# Fitting an antibody to the loops of amicyanin

The binder covers a patch of loops on amicyanin, where acidic side chains and exposed backbone lie among histidines, prolines and other nonpolar groups. It is an antibody Fv, with heavy and light chains each numbered sequentially.

Target: MSISDFKFNPATLTVPVGTTVTWTNKDGEPHIIAAKDGSFHSPGMDTNATYSFTFTTAGSYDYICSIHPFMTGTVVVTK

Starting design: VH: QVQLQQSGADLVRPGASVKLSCTASGFTILKKEMHWVKQRPEQGLEWIGRILPVPGNTKYAPKFQDKATLTADTSSNTAYLQLSSLTSEDTAVYYCGRSHQISSWGQGTTLTVSS VL: DIVMTQSQKLMSTSVGDRVSITCKASQIVYEDVAWYQQKPGQSPKPLIYLISNRNTGVPDRFTGSGSGTDFTLTINNVQSDDLADYFCLQSFGGTVTFGAGTKLELK

A model of the two together, with the target as the first chain:
């Protein structure tokens, strides 16, 4: 996945259980990936920083950039 | 050589409005957070708000939500702070800044609201 | 609103000393903490962003640390040029608040 133009690309990603999702920040501003349910939270991500999370439980995971809360995304994890 | 050049000192009357400017060089404001900060003697630094010129998103400190209006003109690479209904409490130095956690600051603009 | 508290308003030191300036947030602010230096008549100078990253041109003797609600700016081998006011900032959730500042002066 990529973070650019203050958006998560793609905004919704569907993956099977056990998938590791990697975000790369391509913006000139930092971002922080934070799940709304608290299940994952990145450190500060400068330009070109990466963050990865492995989804072990099926479900829908809404997240934001905690610096820019208008930026929203979803990971759908299928059985 | 990132620079933020702010408009000159201004003297205004109570009840008026003023528009302060901050022109960037060495970068485009297009995809950068542009911040505004107020500093009074003995009161320290107060964040007013920030604008992302594209997509035009703004956020304000609650104290300034009815006082300040942030705009930007990407064609002139300039951010603006408009202050309305001026009182003596608005007498301060006003800084613009770029990026999250304000990595570059303008030189400041002194605003004096006359007695 | 998130309050950033710098409990020491004034610290006296000597050239060559190690100084630690503290900042406490009223709630968890994660990594969204920065530090600034300001001298009289000047705009603030950025020192540290995202807790511990030095801004370009900032000497290695400036270090940032902390987590949760407790954050520290450490100045090793204090120089006379380091005598200034120091402010913390938090930017969690896209809102910004500053600490009231700590003045560093010579003994």

All structures and binding effects here, however plausible, are predictions rather than measurements. Each mutant is compared with the baseline, the best design so far.

## 1. Heavy E33Q and N57F, light G94F

Heavy Glu33 hydrogen-bonds to the target's Glu29 and His68, heavy Asn57 rests on Phe70, and light Gly94 pairs backbones with Ile67. With these substitutions, would the complex be more or less stable?

Far less stable, by prediction. The mutant cannot be placed reliably on the target, so its contacts offer no explanation.

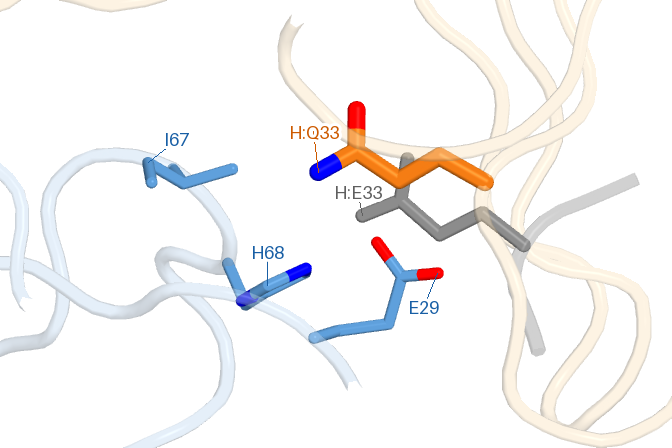
Heavy E33Q near Glu29, Ile67 and His68, with the old side chain gray, the new one orange and target residues blue. In every panel, a dashed line is a polar contact in that particular model; some don't hold up in repeat predictions, and the text doesn't count them.

## 2. Heavy E33Y, light E31D and D32T

Heavy Glu33 makes its bonds close to the like charge of target Glu29. Light Glu31 lies against Pro43, and light Asp32 grazes Ile32, Ser66 and Ile67. Do these substitutions improve or spoil binding?

Seemingly neither, in the prediction, so the baseline stays. Heavy Tyr33 leans on His68, light Asp31 meets Ile32, and light Thr32 brushes Ile67. Relief from charge repulsion may offset the lost hydrogen bonds.

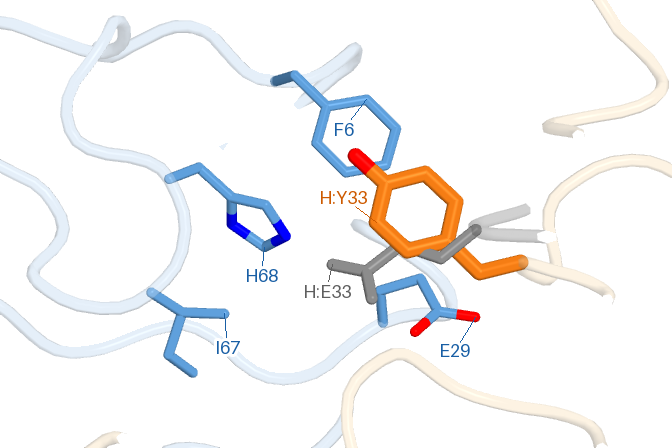
Heavy E33Y with the target's Phe6, Glu29, Ile67 and His68.

## 3. Light E31D and F92Y

Light Glu31 touches the target's Pro43, and light Phe92 touches Ser66. Should this pair be avoided?

No, it boosts predicted binding and becomes the baseline. Both contacts survive, and Asp31 adds a hydrogen bond to the backbone of target Gly44, although light Tyr49 stops packing against Asp46. The shorter acid may suit that backbone, but Tyr92 could also contribute.

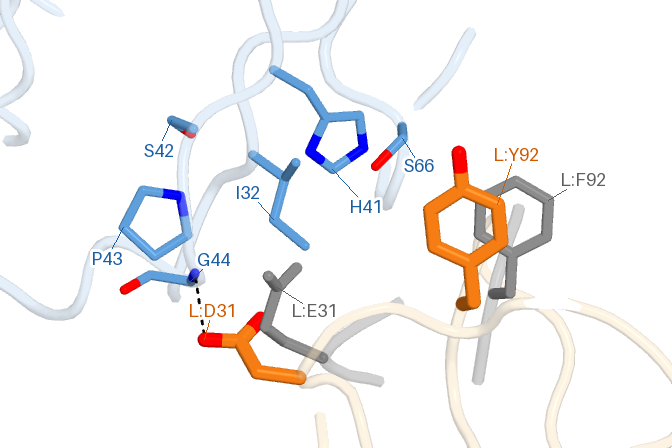
Light E31D and F92Y near the target's Pro43, Gly44 and Ser66.

## 4. Heavy N57D, light Y30W

Heavy Asn57 sits against the target's Phe70, and light Tyr30 against His41. Would the mutant complex be more or less stable?

More stable, as modelled, and both substitutions are kept. Asp57 still touches Phe70, while Trp30 both packs and hydrogen-bonds with His41. An indole offers a broad face and a donor together, which plausibly suits a histidine.

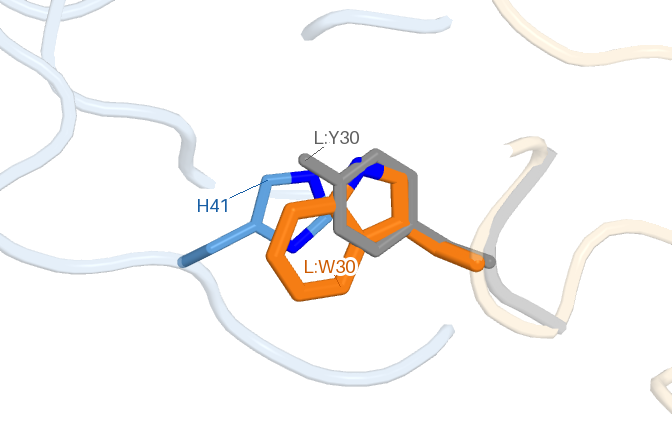
Light Y30W beside the target's His41.

## 5. Heavy K32R and R50K, light Y92I

Heavy Lys32 bonds to the target's Gly28 backbone and lies along Glu29. Heavy Arg50 skims Ile67 and His68, and light Tyr92 rests on Ser66. Does this set help or harm binding?

It greatly harms predicted binding. Arg32 preserves the old contacts and Lys50 stays marginal, but Ile92 has no lasting hold, and heavy Pro55 leaves Phe6. A new bond from heavy Ser99 to Glu29 apparently cannot compensate.

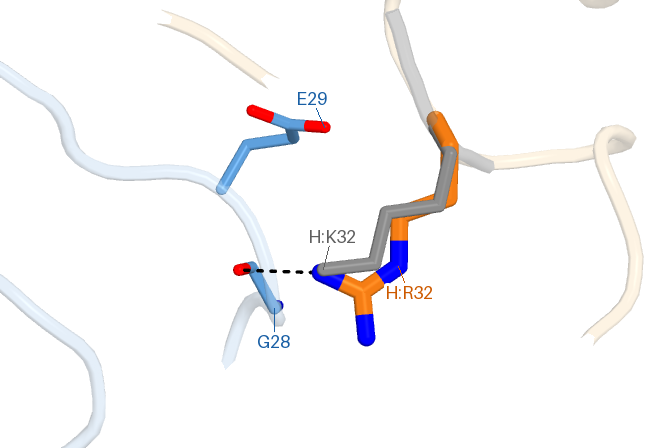
Heavy K32R with the target's Gly28 and Glu29.

## 6. Heavy V54I and P55A, light D32T

Heavy Val54 hardly reaches the target's Phe6, heavy Pro55 covers Phe6 and Phe70, and light Asp32 now meets Ile32. Should we avoid these substitutions?

No, computed binding improves, and all three carry forward. Ile54 packs against Asp5 and Phe6, Ala55 retains Phe70, and Thr32 makes only glancing contacts. The longer isoleucine may fill space that valine leaves open.

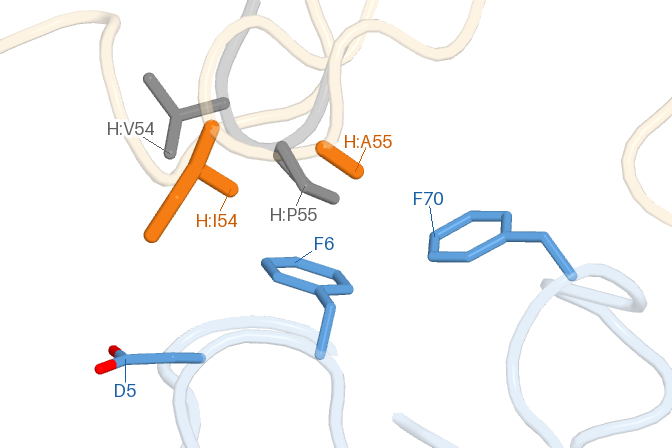
Heavy P55A and V54I near the target's Asp5, Phe6 and Phe70.

## 7. Light D31W, Y49R and G94W

Light Asp31 holds the target's Pro43 and Gly44, framework Tyr49 bonds to Asp46, and Gly94 now just brushes Ser66 and Ile67. Would these larger side chains stabilize or destabilize the complex?

They are predicted to destabilize it. Arg49 forms a salt bridge with Asp46 and Trp94 reaches Pro69, but Trp31 keeps only Pro43. Losing the Gly44 bond may outweigh the gains.

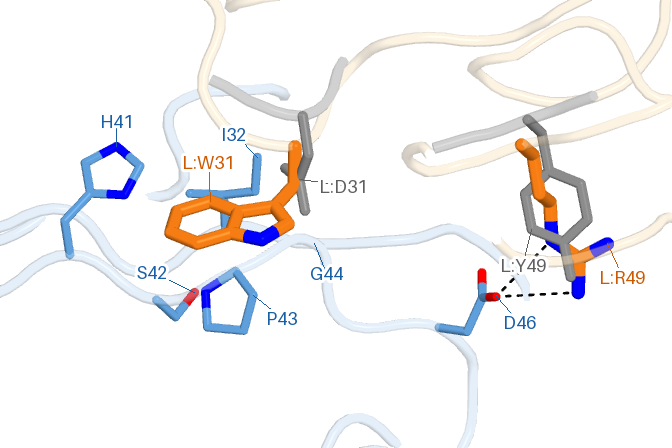
Light D31W and Y49R near the target's Pro43, Gly44 and Asp46.

## 8. Heavy K31N, I54H, A55W and H100M

Heavy Lys31 forms a salt bridge with the target's Asp5, Ile54 touches Asp5 and Phe6, and Ala55 touches Phe70. His100 bonds to Glu29 through its backbone and lies against Pro30 and Ile67. Does the mutant bind better or worse?

Far worse, by prediction. The salt bridge goes, His54 and Met100 disengage, and Trp55 shifts to Phe6. With several anchors gone together, no single substitution can be blamed.

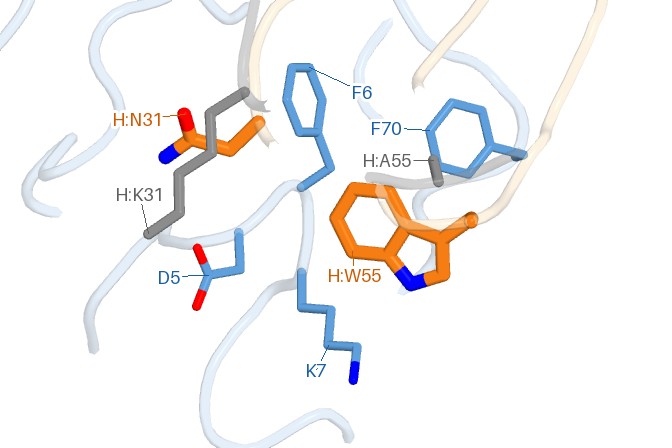
Heavy A55W and K31N near the target's Asp5, Phe6 and Phe70.

## 9. Heavy K31Y, light L50N and Y92L

Heavy Lys31 pairs with the target's Asp5, light Leu50 lies on Gly44, and light Tyr92 on Ser66. Is this a combination to avoid?

Yes, predicted binding drops sharply. Leu92 keeps Ser66, but Tyr31 and Asn50 scarcely reach the target. A neutral residue again removes the Asp5 salt bridge, suggesting that this charge matters.

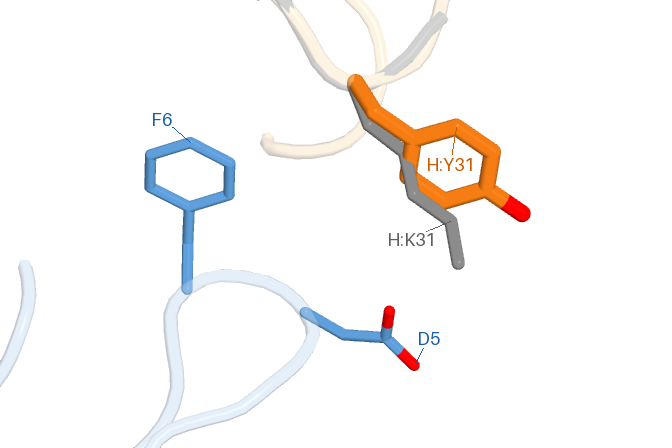
Heavy K31Y beside the target's Asp5 and Phe6.

## 10. Light D31L and G93P

Light Asp31 bonds to the backbone of target Gly44, and light Gly93 pairs backbones with Ser66. Would the mutant complex be more or less stable?

Less stable, the prediction says, and the loss of both bonds is a likely cause. Leu31 still touches Pro43, but its side chain cannot hydrogen-bond, and Pro93 has no backbone NH to donate.

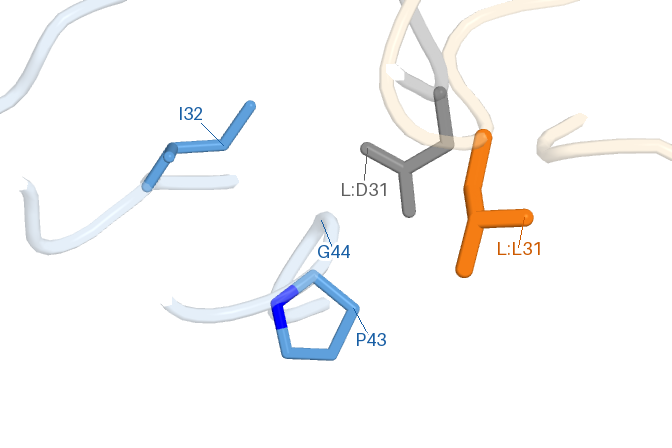
Light D31L with the target's Ile32, Pro43 and Gly44.

## 11. Heavy L52G, light D31L

Heavy Leu52 nestles against the target's Phe6 and Phe70, while light Asp31 contacts Pro43 and Gly44. Does this pair improve or spoil binding?

It spoils computed binding badly. Gly52 loses both rings, Leu31 again lacks the Gly44 bond, and heavy Lys31 and Ile54 let go of Asp5. The leucine at heavy 52 may support its neighbours as well as covering the rings.

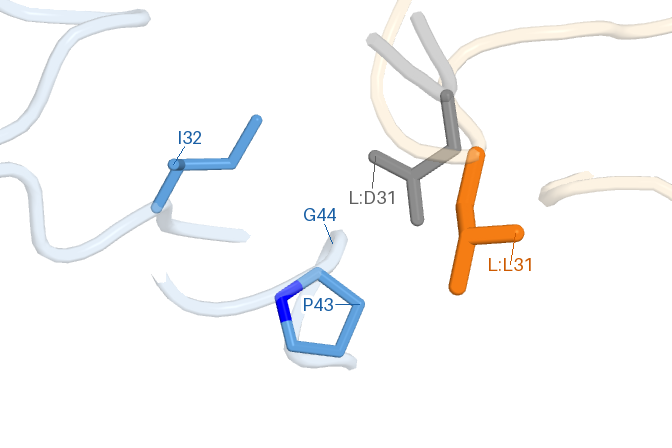
Light D31L near the target's Ile32, Pro43 and Gly44.

## 12. Heavy E33N, D57S and S99T, light S91T

Heavy Glu33 bonds to the target's Glu29 and His68, and heavy Asp57 touches Phe70. Heavy Ser99 grazes Glu29, and light Ser91 grazes Ile67. Should these substitutions be avoided?

As a set, yes, since predicted binding falls. Yet Asn33 bonds to both partners without the repulsion, Ser57 keeps Phe70, Thr99 packs against Glu29, and Thr91 stays peripheral. The contacts leave this decline unexplained.

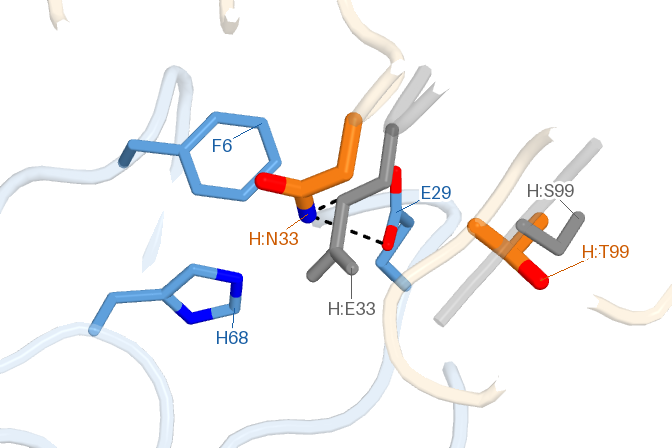
Heavy E33N and S99T with the target's Phe6, Glu29 and His68.

## 13. Heavy T58I and S99G, light I51A and S52T

Of these residues, only heavy Ser99 so much as brushes the target, at Glu29. Would the mutant complex be more or less stable?

More stable, as computed, and this becomes the baseline. None of the new residues gains a contact, but light Tyr92 now hydrogen-bonds to target His41. The effect is presumably indirect, perhaps through loop shape.

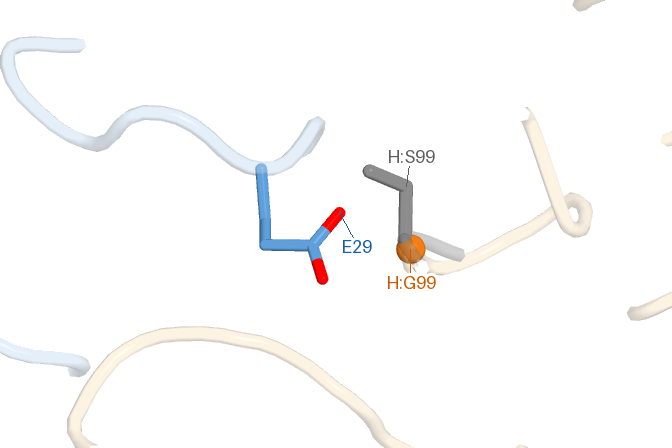
Heavy S99G beside the target's Glu29.

## 14. Heavy G99K, light W30D, Y49K and S91Y

Heavy Gly99 and light Ser91 skim the target's Glu29 and Ile67, respectively. Light Trp30 holds His41, and light Tyr49 bonds to Asp46. Do these substitutions help or harm binding?

They harm it greatly in the prediction, despite new contacts. Lys49 bridges to Asp46, Tyr91 meets Ile67, and Asp30 bonds to His41 but no longer packs against it. Lys99 takes over Gly28 and Glu29 from heavy Lys32, while heavy His100 loses Ile67. The newcomers may largely displace existing interactions.

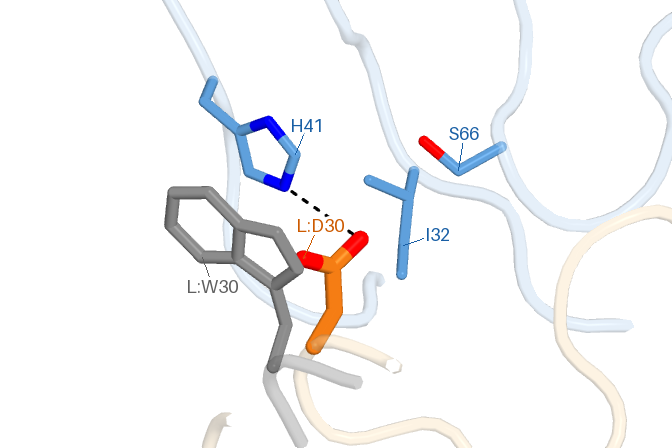
Light W30D with the target's Ile32, His41 and Ser66.

## 15. Heavy L52E, light T32D, Y49I and G93S

Heavy Leu52 covers the target's Phe6 and Phe70. Light Thr32 grazes Ile32 and Ile67, Tyr49 bonds to Asp46, and Gly93 to Ser66. Should we avoid this set?

Yes, modelled binding falls steeply. Ser93 keeps its backbone bond and Asp32 stays marginal, but Ile49 loses Asp46, and light Tyr92 loses its His41 bond. Glu52 still meets both rings and adds His68, though a charge among aromatics is probably costly.

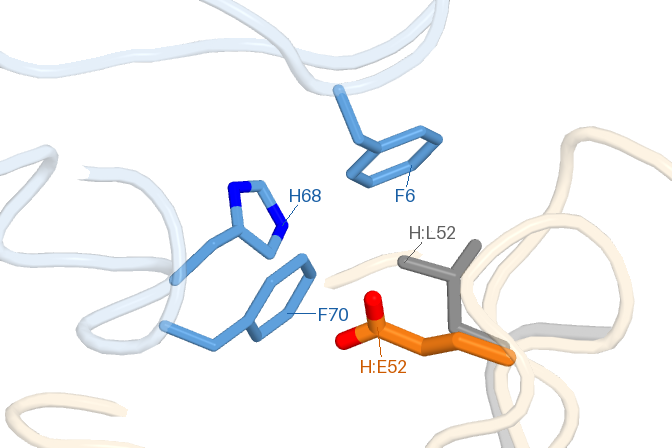
Heavy L52E with the target's Phe6, His68 and Phe70.

## What amicyanin wants from a binder

The best design is the mutant from trial 13, predicted to bind far better than the start. It carries heavy V54I, P55A, N57D, T58I and S99G, and light Y30W, E31D, D32T, I51A, S52T and F92Y.

Final design: VH: QVQLQQSGADLVRPGASVKLSCTASGFTILKKEMHWVKQRPEQGLEWIGRILPIAGDIKYAPKFQDKATLTADTSSNTAYLQLSSLTSEDTAVYYCGRGHQISSWGQGTTLTVSS VL: DIVMTQSQKLMSTSVGDRVSITCKASQIVWDTVAWYQQKPGQSPKPLIYLATNRNTGVPDRFTGSGSGTDFTLTINNVQSDDLADYFCLQSYGGTVTFGAGTKLELK

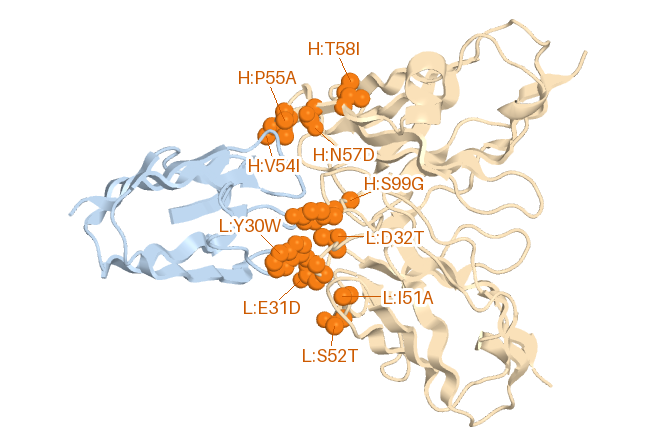
The final complex, with the target pale blue, the binder pale orange and side chains that differ from the start as orange spheres.

Because the substitutions come in groups, each preference is an inference. On the heavy chain, the predictions favor Lys31 opposite the target's Asp5, and nonpolar Leu52, Ile54 and Ala55 over Phe6 and Phe70. Heavy Lys32, Glu33 and His100 surround target Glu29, although tyrosine appears tolerable at 33.

On the light chain, they favor aromatics that can hydrogen-bond, Trp30 and Tyr92, at target His41. They also favor a short acid at 31 for the Gly44 backbone, Leu50 against Gly44, Tyr49 at Asp46, and a backbone at 93 that can pair with Ser66.

They disfavor sets that neutralize heavy 31, put glycine or an acid at heavy 52, make light 31 hydrophobic, or put proline at light 93. Neither set that adds a salt bridge to Asp46 improves predicted binding, so weigh any new contact against those lost alongside it.